Nanobody substitutions against a DUF1905 domain-containing protein from Nocardiaceae

Target sequence: MLLSQAKFPPAAYRRCEAIVSDRIRFDGVLEPLTWGKNTYTIIRVPPRLVEAAELWPTRRIDGSIDGLRLNLGLNKADSTVLSGSFVYIGAGLQRRLGVAAGDLVSCEFEPADPDLVPVPEDLARAMEDASCTTVWERKGASDRRRLLMPIDNAARPQTRAERITRLVSSLIESEQTEG

Starting nanobody, numbered sequentially along the chain: QVQLVESGGGPVEAGGSLRLSCAASGRDISEYSIAWFRQAPGKEREFLSVLSWRSGSTSIADSVKGRFTMSRDPAKITVYLQMNGLKPEDTAVYYCAAILGPFLNRGQDDDGYGDWGQGTQVTVSS

Structure prediction before any mutation:
């Protein structure tokens, strides 16, 4: 669905398309990272993926974990804690994946164009039905990613549908009040 | 959850200096990293710097390295952004934000930060 909904990148991103065809596959281990009184769940990423992602200012990666399509930001921790780069797997994402610390998952990722924000098919259809796709497209990439987070993190289909409805309603309202 | 309040913005002449403050409150502040972002009109929000509260370690964006520094005052539960050599292109609303954990460079995106201040305006005149 993302490919059928995505705009072709500008000509300046042709090298990014070639990089995208070189997806990096690896086995990811959900590891605990203890800091202070809390434990965080992470997956370390191989150095070759980190190097490829450094071609972009925001260092995002796009791909999948166990077939779940994801766009994630690369992280570093305090040097006293961990060397290398990783992705954070919060409780919401653990629920979507059906995994916990200690589990092994199949990862496949490539560097992401920071301006390309994939829209799930159900949200894209809802925006099209409400004629608010243009309002969405005028938003910046960072804002669009932020607005997708509650939808992506919904654990139940009814909650997801409610959040889509709320987002679409807010897009319609902002068009009517701003012009 | 952490509550954040920025202050110290205002007008300043090019080449000048300004120190922004972000007063933090809430439970378990030592478990958080606190970051500064800015957003100029019509532009995406931009990561500037982050500080791990427990260790005091910082990371700063290349675009402002050498001009901006981040520090903290544990007694006042406050982080600071010292901005030197200000330019008109530094004109923006400056925000502090909090993320749980020792994360110093989360892809330099704002999508993982759960707690945000209201922002403080910095205006640099030529």
């Amino acid at each position: 669905m993302l490919l059928s909904q995505a705009k072709f990148p500008p000509a300046a991103y042709r090298r990014c398309e070639a990089i995208v065809s070189d997806r990096i596959r690896f086995d990811g281990v959900l590891e605990p990272l203890t800091w202070g009184k809390n434990t965080y769940t992470i997956i370390r990423v191989p150095p070759r993926l980190v190097e490829a992602a450094e071609l972009w200012p925001t260092r995002r990666i796009d791909g999948s974990i166990d077939g779940l399509r994801l766009n994630l930001g690369l992280n570093k921790a305090d040097s006293t804690v961990l060397s290398g780069s990783f992705v954070y797997i919060g409780a919401g994402l653990q629920r979507r994946l059906g995994v916990a610390a200690g589990d092994l998952v199949s990862c496949e990722f490539e560097p992401a164009d920071p301006d390309l924000v994939p829209v799930p098919e159900d949200l894209a259809r809802a925006m099209e039905d409400a004629s608010c796709t243009t309002v969405w497209e005028r938003k910046g990439a960072s804002d669009r990613r932020r607005l997708l987070m509650p939808i992506d993190n919904a654990a139940r289909p009814q909650t997801r549908a409610e959040r889509i409805t709320r987002l679409v309603s807010s897009l319609i309202e902002s068009e009517q009040t701003e012009g | 959850q952490v509550q954040l309040v920025e202050s110290g913005g205002g007008p300043v002449e090019a080449g000048g200096s300004l120190r922004l403050s972000c007063a933090a409150s809430g439970r378990d502040i030592s478990e958080y990293s606190i970051a500064w972002f800015r957003q100029a009109p019509g532009k995406e929000r931009e990561f500037l710097s982050v500080l791990s509260w427990r260790s005091g370690s910082t990371s700063i964006a290349d675009s402002v390295k050498g001009r901006f520094t981040m520090s903290r005052d544990p007694a006042k539960i406050t982080v600071y952004l010292q901005m030197n050599g200000l330019k008109p292109e530094d004109t923006a609303v400056y925000y502090c934000a909090a993320i749980l954990g020792p994360f110093l460079n989360r892809g330099q995106d704002d999508d993982g930060y759960g707690d945000w201040g209201q922002g403080t305006q910095v205006t640099v005149s030529s």

All structures and binding outcomes here were predicted from modeled complexes, and none was measured.

Mutant 1. Proline in place of Asp28, in the binder's CDR1, was expected to weaken binding. The aspartate had formed a salt bridge with target Lys37, and the mutant could not be placed reliably on the target. Losing the charge, constraining the loop backbone, or both may have been responsible. The starting design remained the current lead.

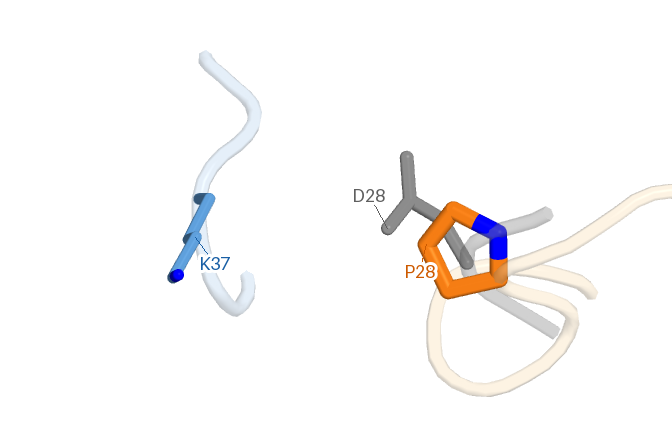
Proline in place of Asp28 near target Lys37, with the old side chain gray, the new one orange and target residues blue. The close-ups each come from a single predicted structure, whose polar contacts are dashed; the description keeps to bonds found in a majority of the models.

Mutant 2. With threonine in place of Ser57 in CDR2 and asparagine in place of Asp109 in CDR3, predicted affinity increased. Thr57 kept the serine's hydrogen bond to target Asp78. Asn109 gave up salt bridges with target Arg60 and Arg145 and hydrogen-bonded to the backbone of target Thr58 instead. Those salt bridges were evidently dispensable, although neither substitution could be credited alone. Both were carried forward.

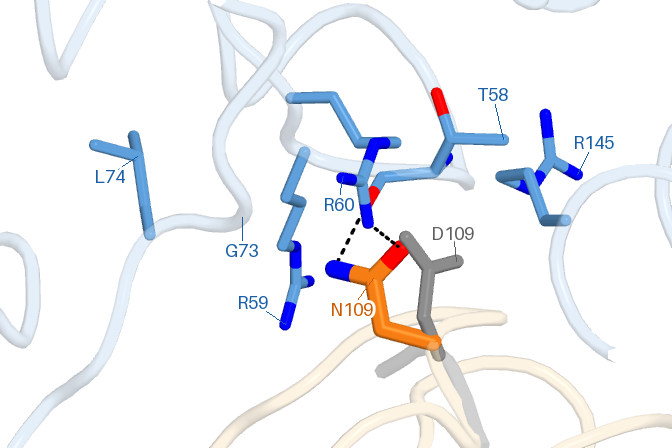
Asparagine in place of Asp109, with target Thr58, Arg60 and Arg145.

Mutant 3. The complex with glutamate in place of Arg106, in CDR3, was predicted to be tighter than that of the current lead. The arginine had rested against target Asn75. The glutamate formed a salt bridge with target Arg59, while binder Asn105 moved against Asn75. An acid probably suited this patch better because Arg59 and Lys76 make it positive. Glu106 was kept.

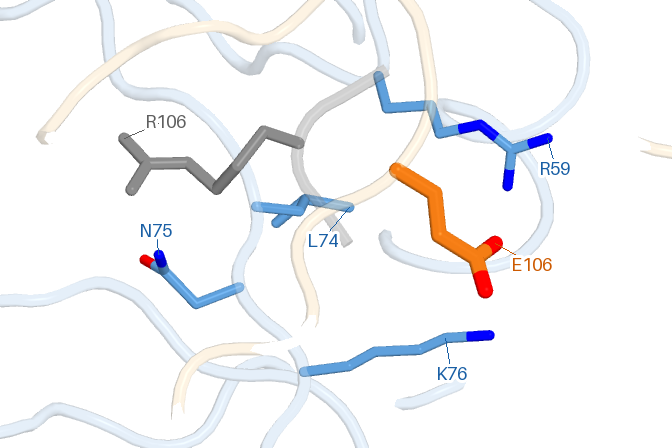
Glutamate in place of Arg106, with target Arg59, Asn75 and Lys76.

Mutant 4. When isoleucine was introduced in place of Ser52 in CDR2, along with threonine in place of Asn105 in CDR3, the modeled complex was weaker. Ile52 lay against target Trp35 and Asp78 but could not supply the serine's hydrogen bond to Asp78. Thr105 still hydrogen-bonded to target Asn75, but lost the asparagine's packing there and its bond to the Lys76 backbone. Binder Pro102 also lost its backbone hydrogen bond with Asp78. Either substitution could have caused the decline, and both were dropped.

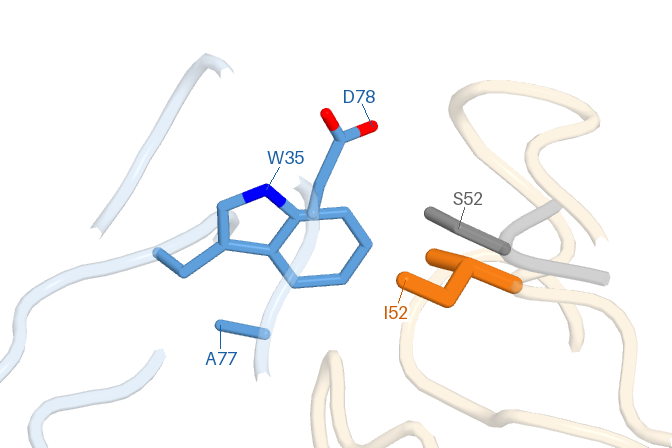
Isoleucine in place of Ser52, with target Trp35, Ala77 and Asp78.

Mutant 5. Serine in place of Phe103, in CDR3, seemed to diminish predicted affinity greatly. The ring had nestled against target Tyr40, Asn75 and Phe86, whereas serine reached only Asn75. A hydrogen bond there and a new salt bridge from binder Glu106 to target Lys76 did not compensate, suggesting that the aromatic patch needed a large nonpolar partner. Phe103 stayed.

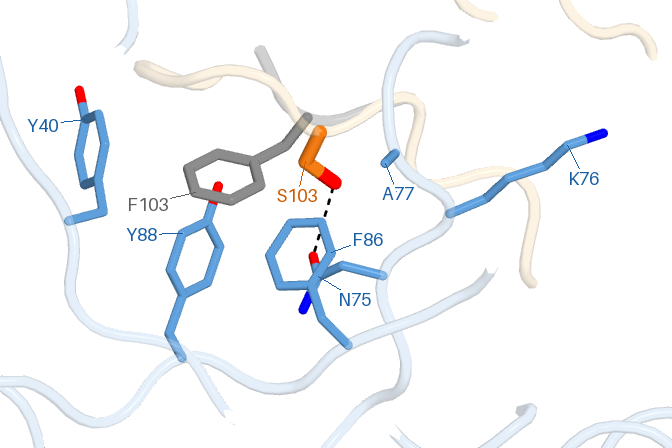
Serine in place of Phe103, with target Tyr40, Asn75 and Phe86.

Mutant 6. The substitution of threonine in place of Ser55, in CDR2, was roughly neutral for predicted affinity. Both residues hydrogen-bonded to target Asp78, so preserving the hydroxyl was probably what counted. Binder Leu100 lost contact with target Tyr40 at no evident cost. The current lead kept Ser55.

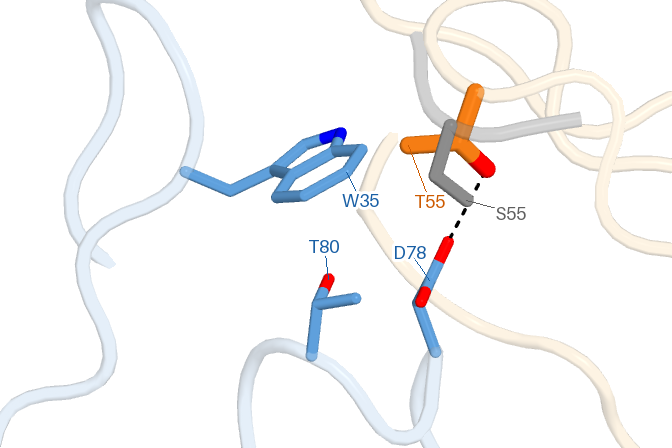
Threonine in place of Ser55, with target Trp35, Asp78 and Thr80.

Mutant 7. Serine in place of Leu104, in CDR3, was expected to improve binding. The leucine had lain against target Ala77 and Asp78. Serine gave up that packing, kept the main-chain hydrogen bond with target Lys76 and added a side-chain bond to the same backbone. Binder Pro102 also reached target Val81 and Glu106 paired with Lys76, though Phe103 left Asn75. A small polar residue may have let the loop settle more closely. This mutant became the current lead.

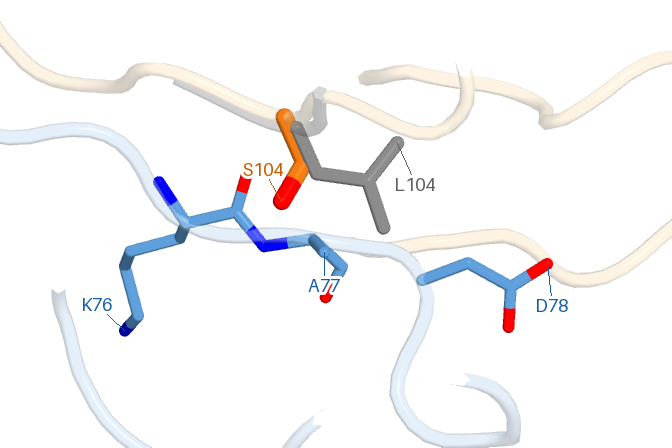
Serine in place of Leu104, with target Lys76, Ala77 and Asp78.

Mutant 8. With arginine in place of Ser52 in CDR2 and glutamine in place of Asp110 in CDR3, computed affinity fell far below that of the current lead. Ser52 had hydrogen-bonded to target Asp78, and Asp110 had formed a salt bridge with target Arg146. No dependable binding arrangement emerged. Arginine may have been too bulky, and glutamine lacked the charge, but their effects could not be separated. Neither was kept.

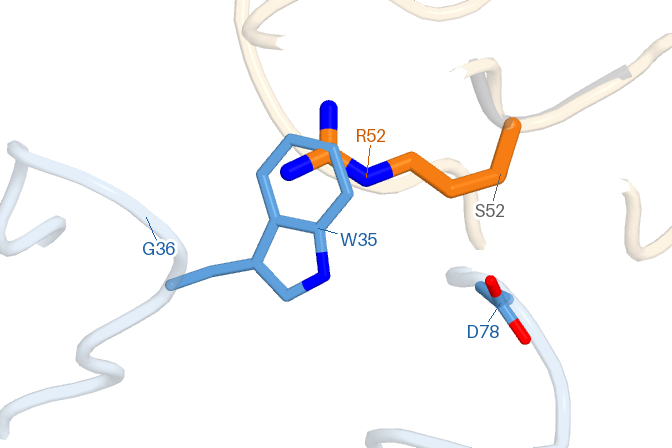
Arginine in place of Ser52, laid onto the earlier design's pose, with target Trp35, Gly36 and Asp78.

Mutant 9. The complex with glycine in place of Asn109 was predicted to be far weaker than that of the current lead. By this stage the asparagine sat against target Gly73 and hydrogen-bonded to the backbone of Leu74. Glycine only grazed target Thr58 and Ser142, and new contacts from binder Glu44 and Asp110 to Ser142 did not make up for it. Removing the side chain probably cost an anchor and loosened the loop. Asn109 stayed.

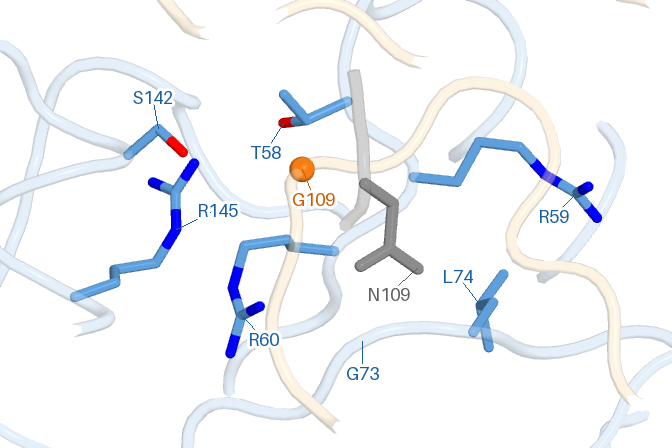
Glycine in place of Asn109, with target Thr58, Gly73, Leu74 and Ser142.

Mutant 10. When tyrosine was introduced in place of Gln108, in CDR3, the modeled complex was much weaker. The glutamine had leaned on target Pro57 and shared a backbone hydrogen bond with it, while tyrosine merely brushed Pro57, Thr58 and Ser142. Binder Ser104 lost its side-chain bond to target Lys76, and Glu106 lost its salt bridge there, suggesting a wider shift of the loop. The substitution was dropped.

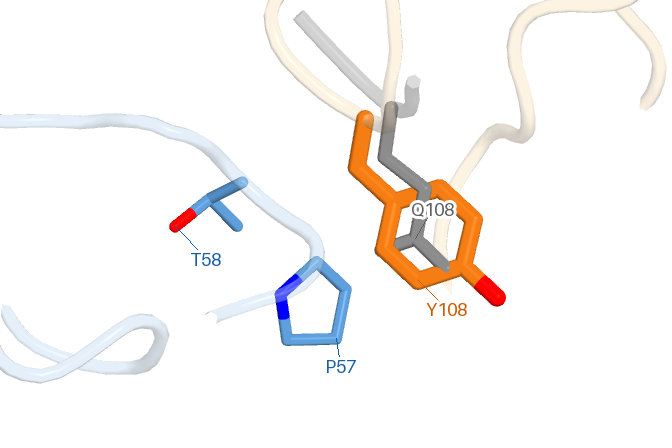
Tyrosine in place of Gln108, with target Pro57 and Thr58.

Mutant 11. Tyrosine in place of Asn105 seemed to enhance affinity in the prediction. The asparagine had contacted only target Asn75. Tyrosine spread across Gly73, Leu74 and Asn75 and hydrogen-bonded to Asn75, while binder Phe103 gained contact with target Leu33, Asn75 and Ala77. The broader coverage plausibly outweighed the loss of the side-chain bond from binder Ser104 to the Lys76 backbone. Tyr105 was carried forward.

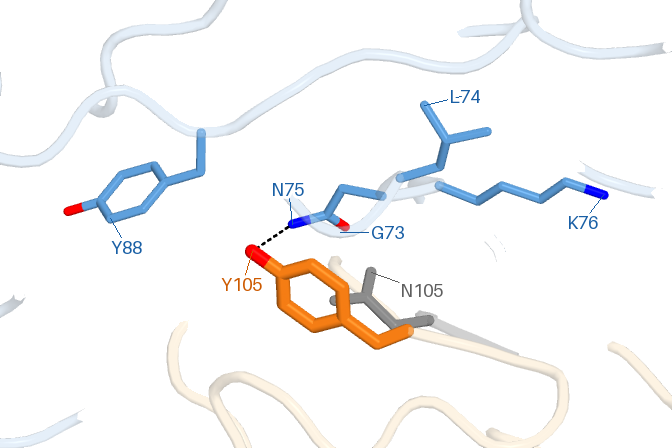
Tyrosine in place of Asn105, with target Gly73, Leu74 and Asn75.

Mutant 12. The substitution of lysine in place of Phe103 sharply reduced predicted affinity. The ring had been enclosed by target Leu33, Tyr40, Asn75, Ala77 and Phe86, and with lysine the model found no convincing fit. Burying a charge in this largely nonpolar site was probably costly and, as with serine, the ring's packing was forfeited. Phe103 was retained.

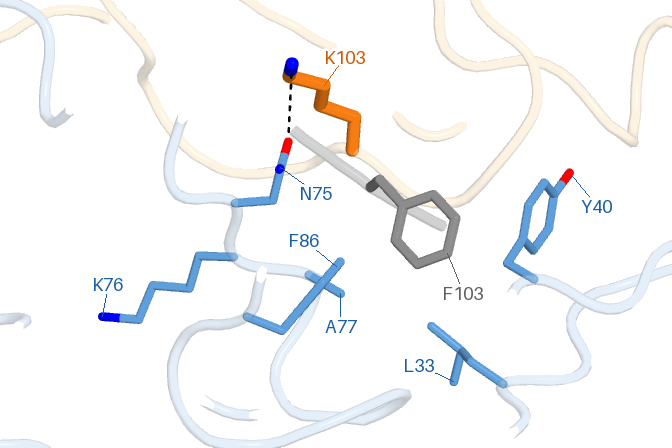
Lysine in place of Phe103, with target Leu33, Tyr40, Asn75, Ala77 and Phe86.

Mutant 13. Methionine in place of Gly101, in CDR3, was expected to weaken binding severely. The glycine backbone had hydrogen-bonded to target Tyr40, and the mutant's position on the target was uncertain. Even a flexible nonpolar side chain may have had no room beside the target's aromatic residues. Gly101 stayed.

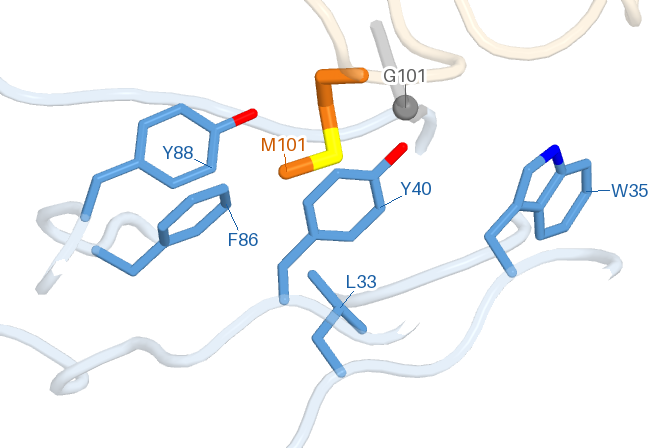
Methionine in place of Gly101, with target Trp35, Tyr40, Phe86 and Tyr88.

Mutant 14. With valine in place of Gln108, computed affinity decreased steeply. The contacts with target Pro57 vanished, valine found no lasting partner, and binder Glu106 stopped packing against target Arg59. Valine and tyrosine both had the backbone atoms to bond with Pro57, so the glutamine side chain may have helped position the loop, although the contacts did not show how. The current lead was unchanged.

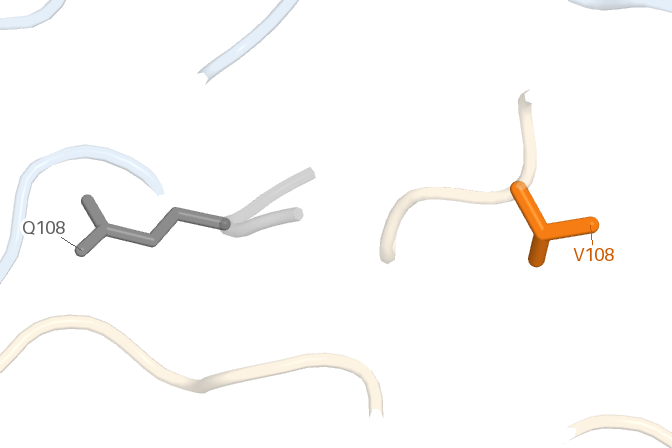
Valine in place of Gln108, with the old binder laid onto the new pose and no target residue close enough to draw.

Mutant 15. The complex with aspartate in place of Gly101 was predicted to be much less tight than that of the current lead. As with methionine, no trustworthy arrangement replaced the one in which glycine bonded to target Tyr40. The same result from such different side chains pointed to a lack of space, or to a backbone shape that favored glycine. Aspartate was not kept.

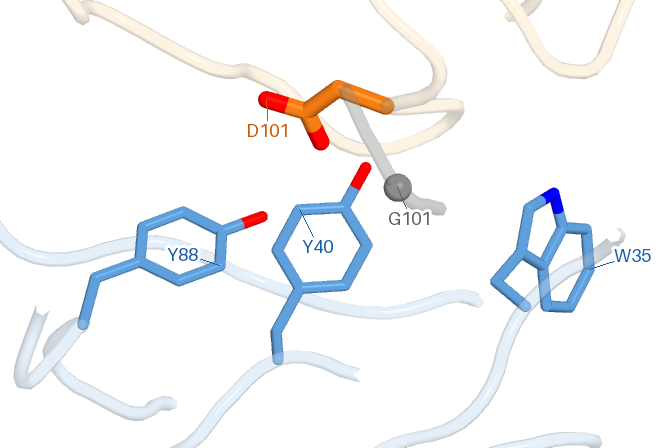
Aspartate in place of Gly101, with target Trp35, Tyr40 and Tyr88.

Mutant 16. When leucine was introduced in place of Pro102, in CDR3, predicted binding was far weaker. The proline had contacted target Trp35 and Val81 and shared a backbone hydrogen bond with Asp78. The mutant could not be positioned with confidence. Leucine is also nonpolar, so proline's compact shape and rigidity were probably what mattered. Pro102 was retained.

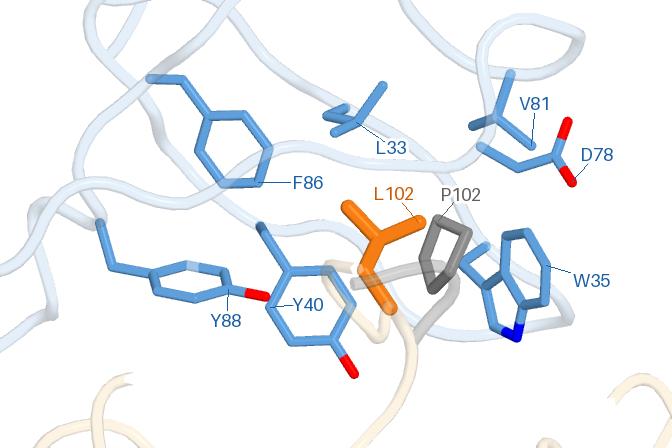
Leucine in place of Pro102, with target Trp35, Asp78 and Val81.

The best design overall was mutant 11, which carried Thr57, Ser104, Tyr105, Glu106 and Asn109. It was predicted to bind far better than the starting nanobody, with a confidently modeled interface.

Final sequence: QVQLVESGGGPVEAGGSLRLSCAASGRDISEYSIAWFRQAPGKEREFLSVLSWRSGTTSIADSVKGRFTMSRDPAKITVYLQMNGLKPEDTAVYYCAAILGPFSYEGQNDDGYGDWGQGTQVTVSS

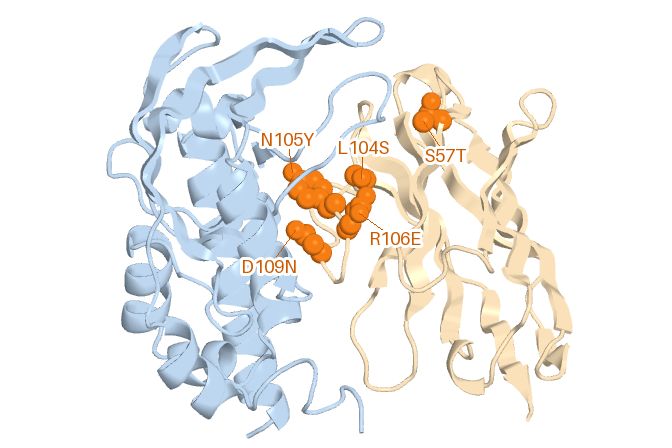
The whole final complex, with the target pale blue, the binder pale orange and the side chains that differ from the start as orange spheres.

The predictions favored an interface built on CDR3. At its core, binder Gly101, Pro102 and Phe103 met target Leu33, Trp35, Tyr40, Val81 and Phe86, apparently calling for no side chain, a rigid ring and a large nonpolar ring, respectively. Along target Gly73 to Lys76, the models preferred a small polar residue at binder position 104 and tyrosine at 105, with an acid at 106 facing target Arg59 and Lys76. They favored glutamine at 108 against target Pro57, and a polar side chain at 109 within reach of the target backbone.

Around that core, the hydroxyls of binder Ser52, Ser55 and Thr57 converged on target Asp78, with serine and threonine equally acceptable at 55. Binder Asp28, Asp110 and Asp111 paired with target Lys37, Arg146 and Arg60, respectively, though Asp111 was never varied and Asp110 was never varied alone.

The predictions argued against adding a side chain at binder position 101, replacing Pro102, or putting a small polar or charged residue at 103. They also disfavored proline at 28, tyrosine or valine at 108, and glycine at 109. Larger residues at 52 looked risky, but were tested only alongside other substitutions.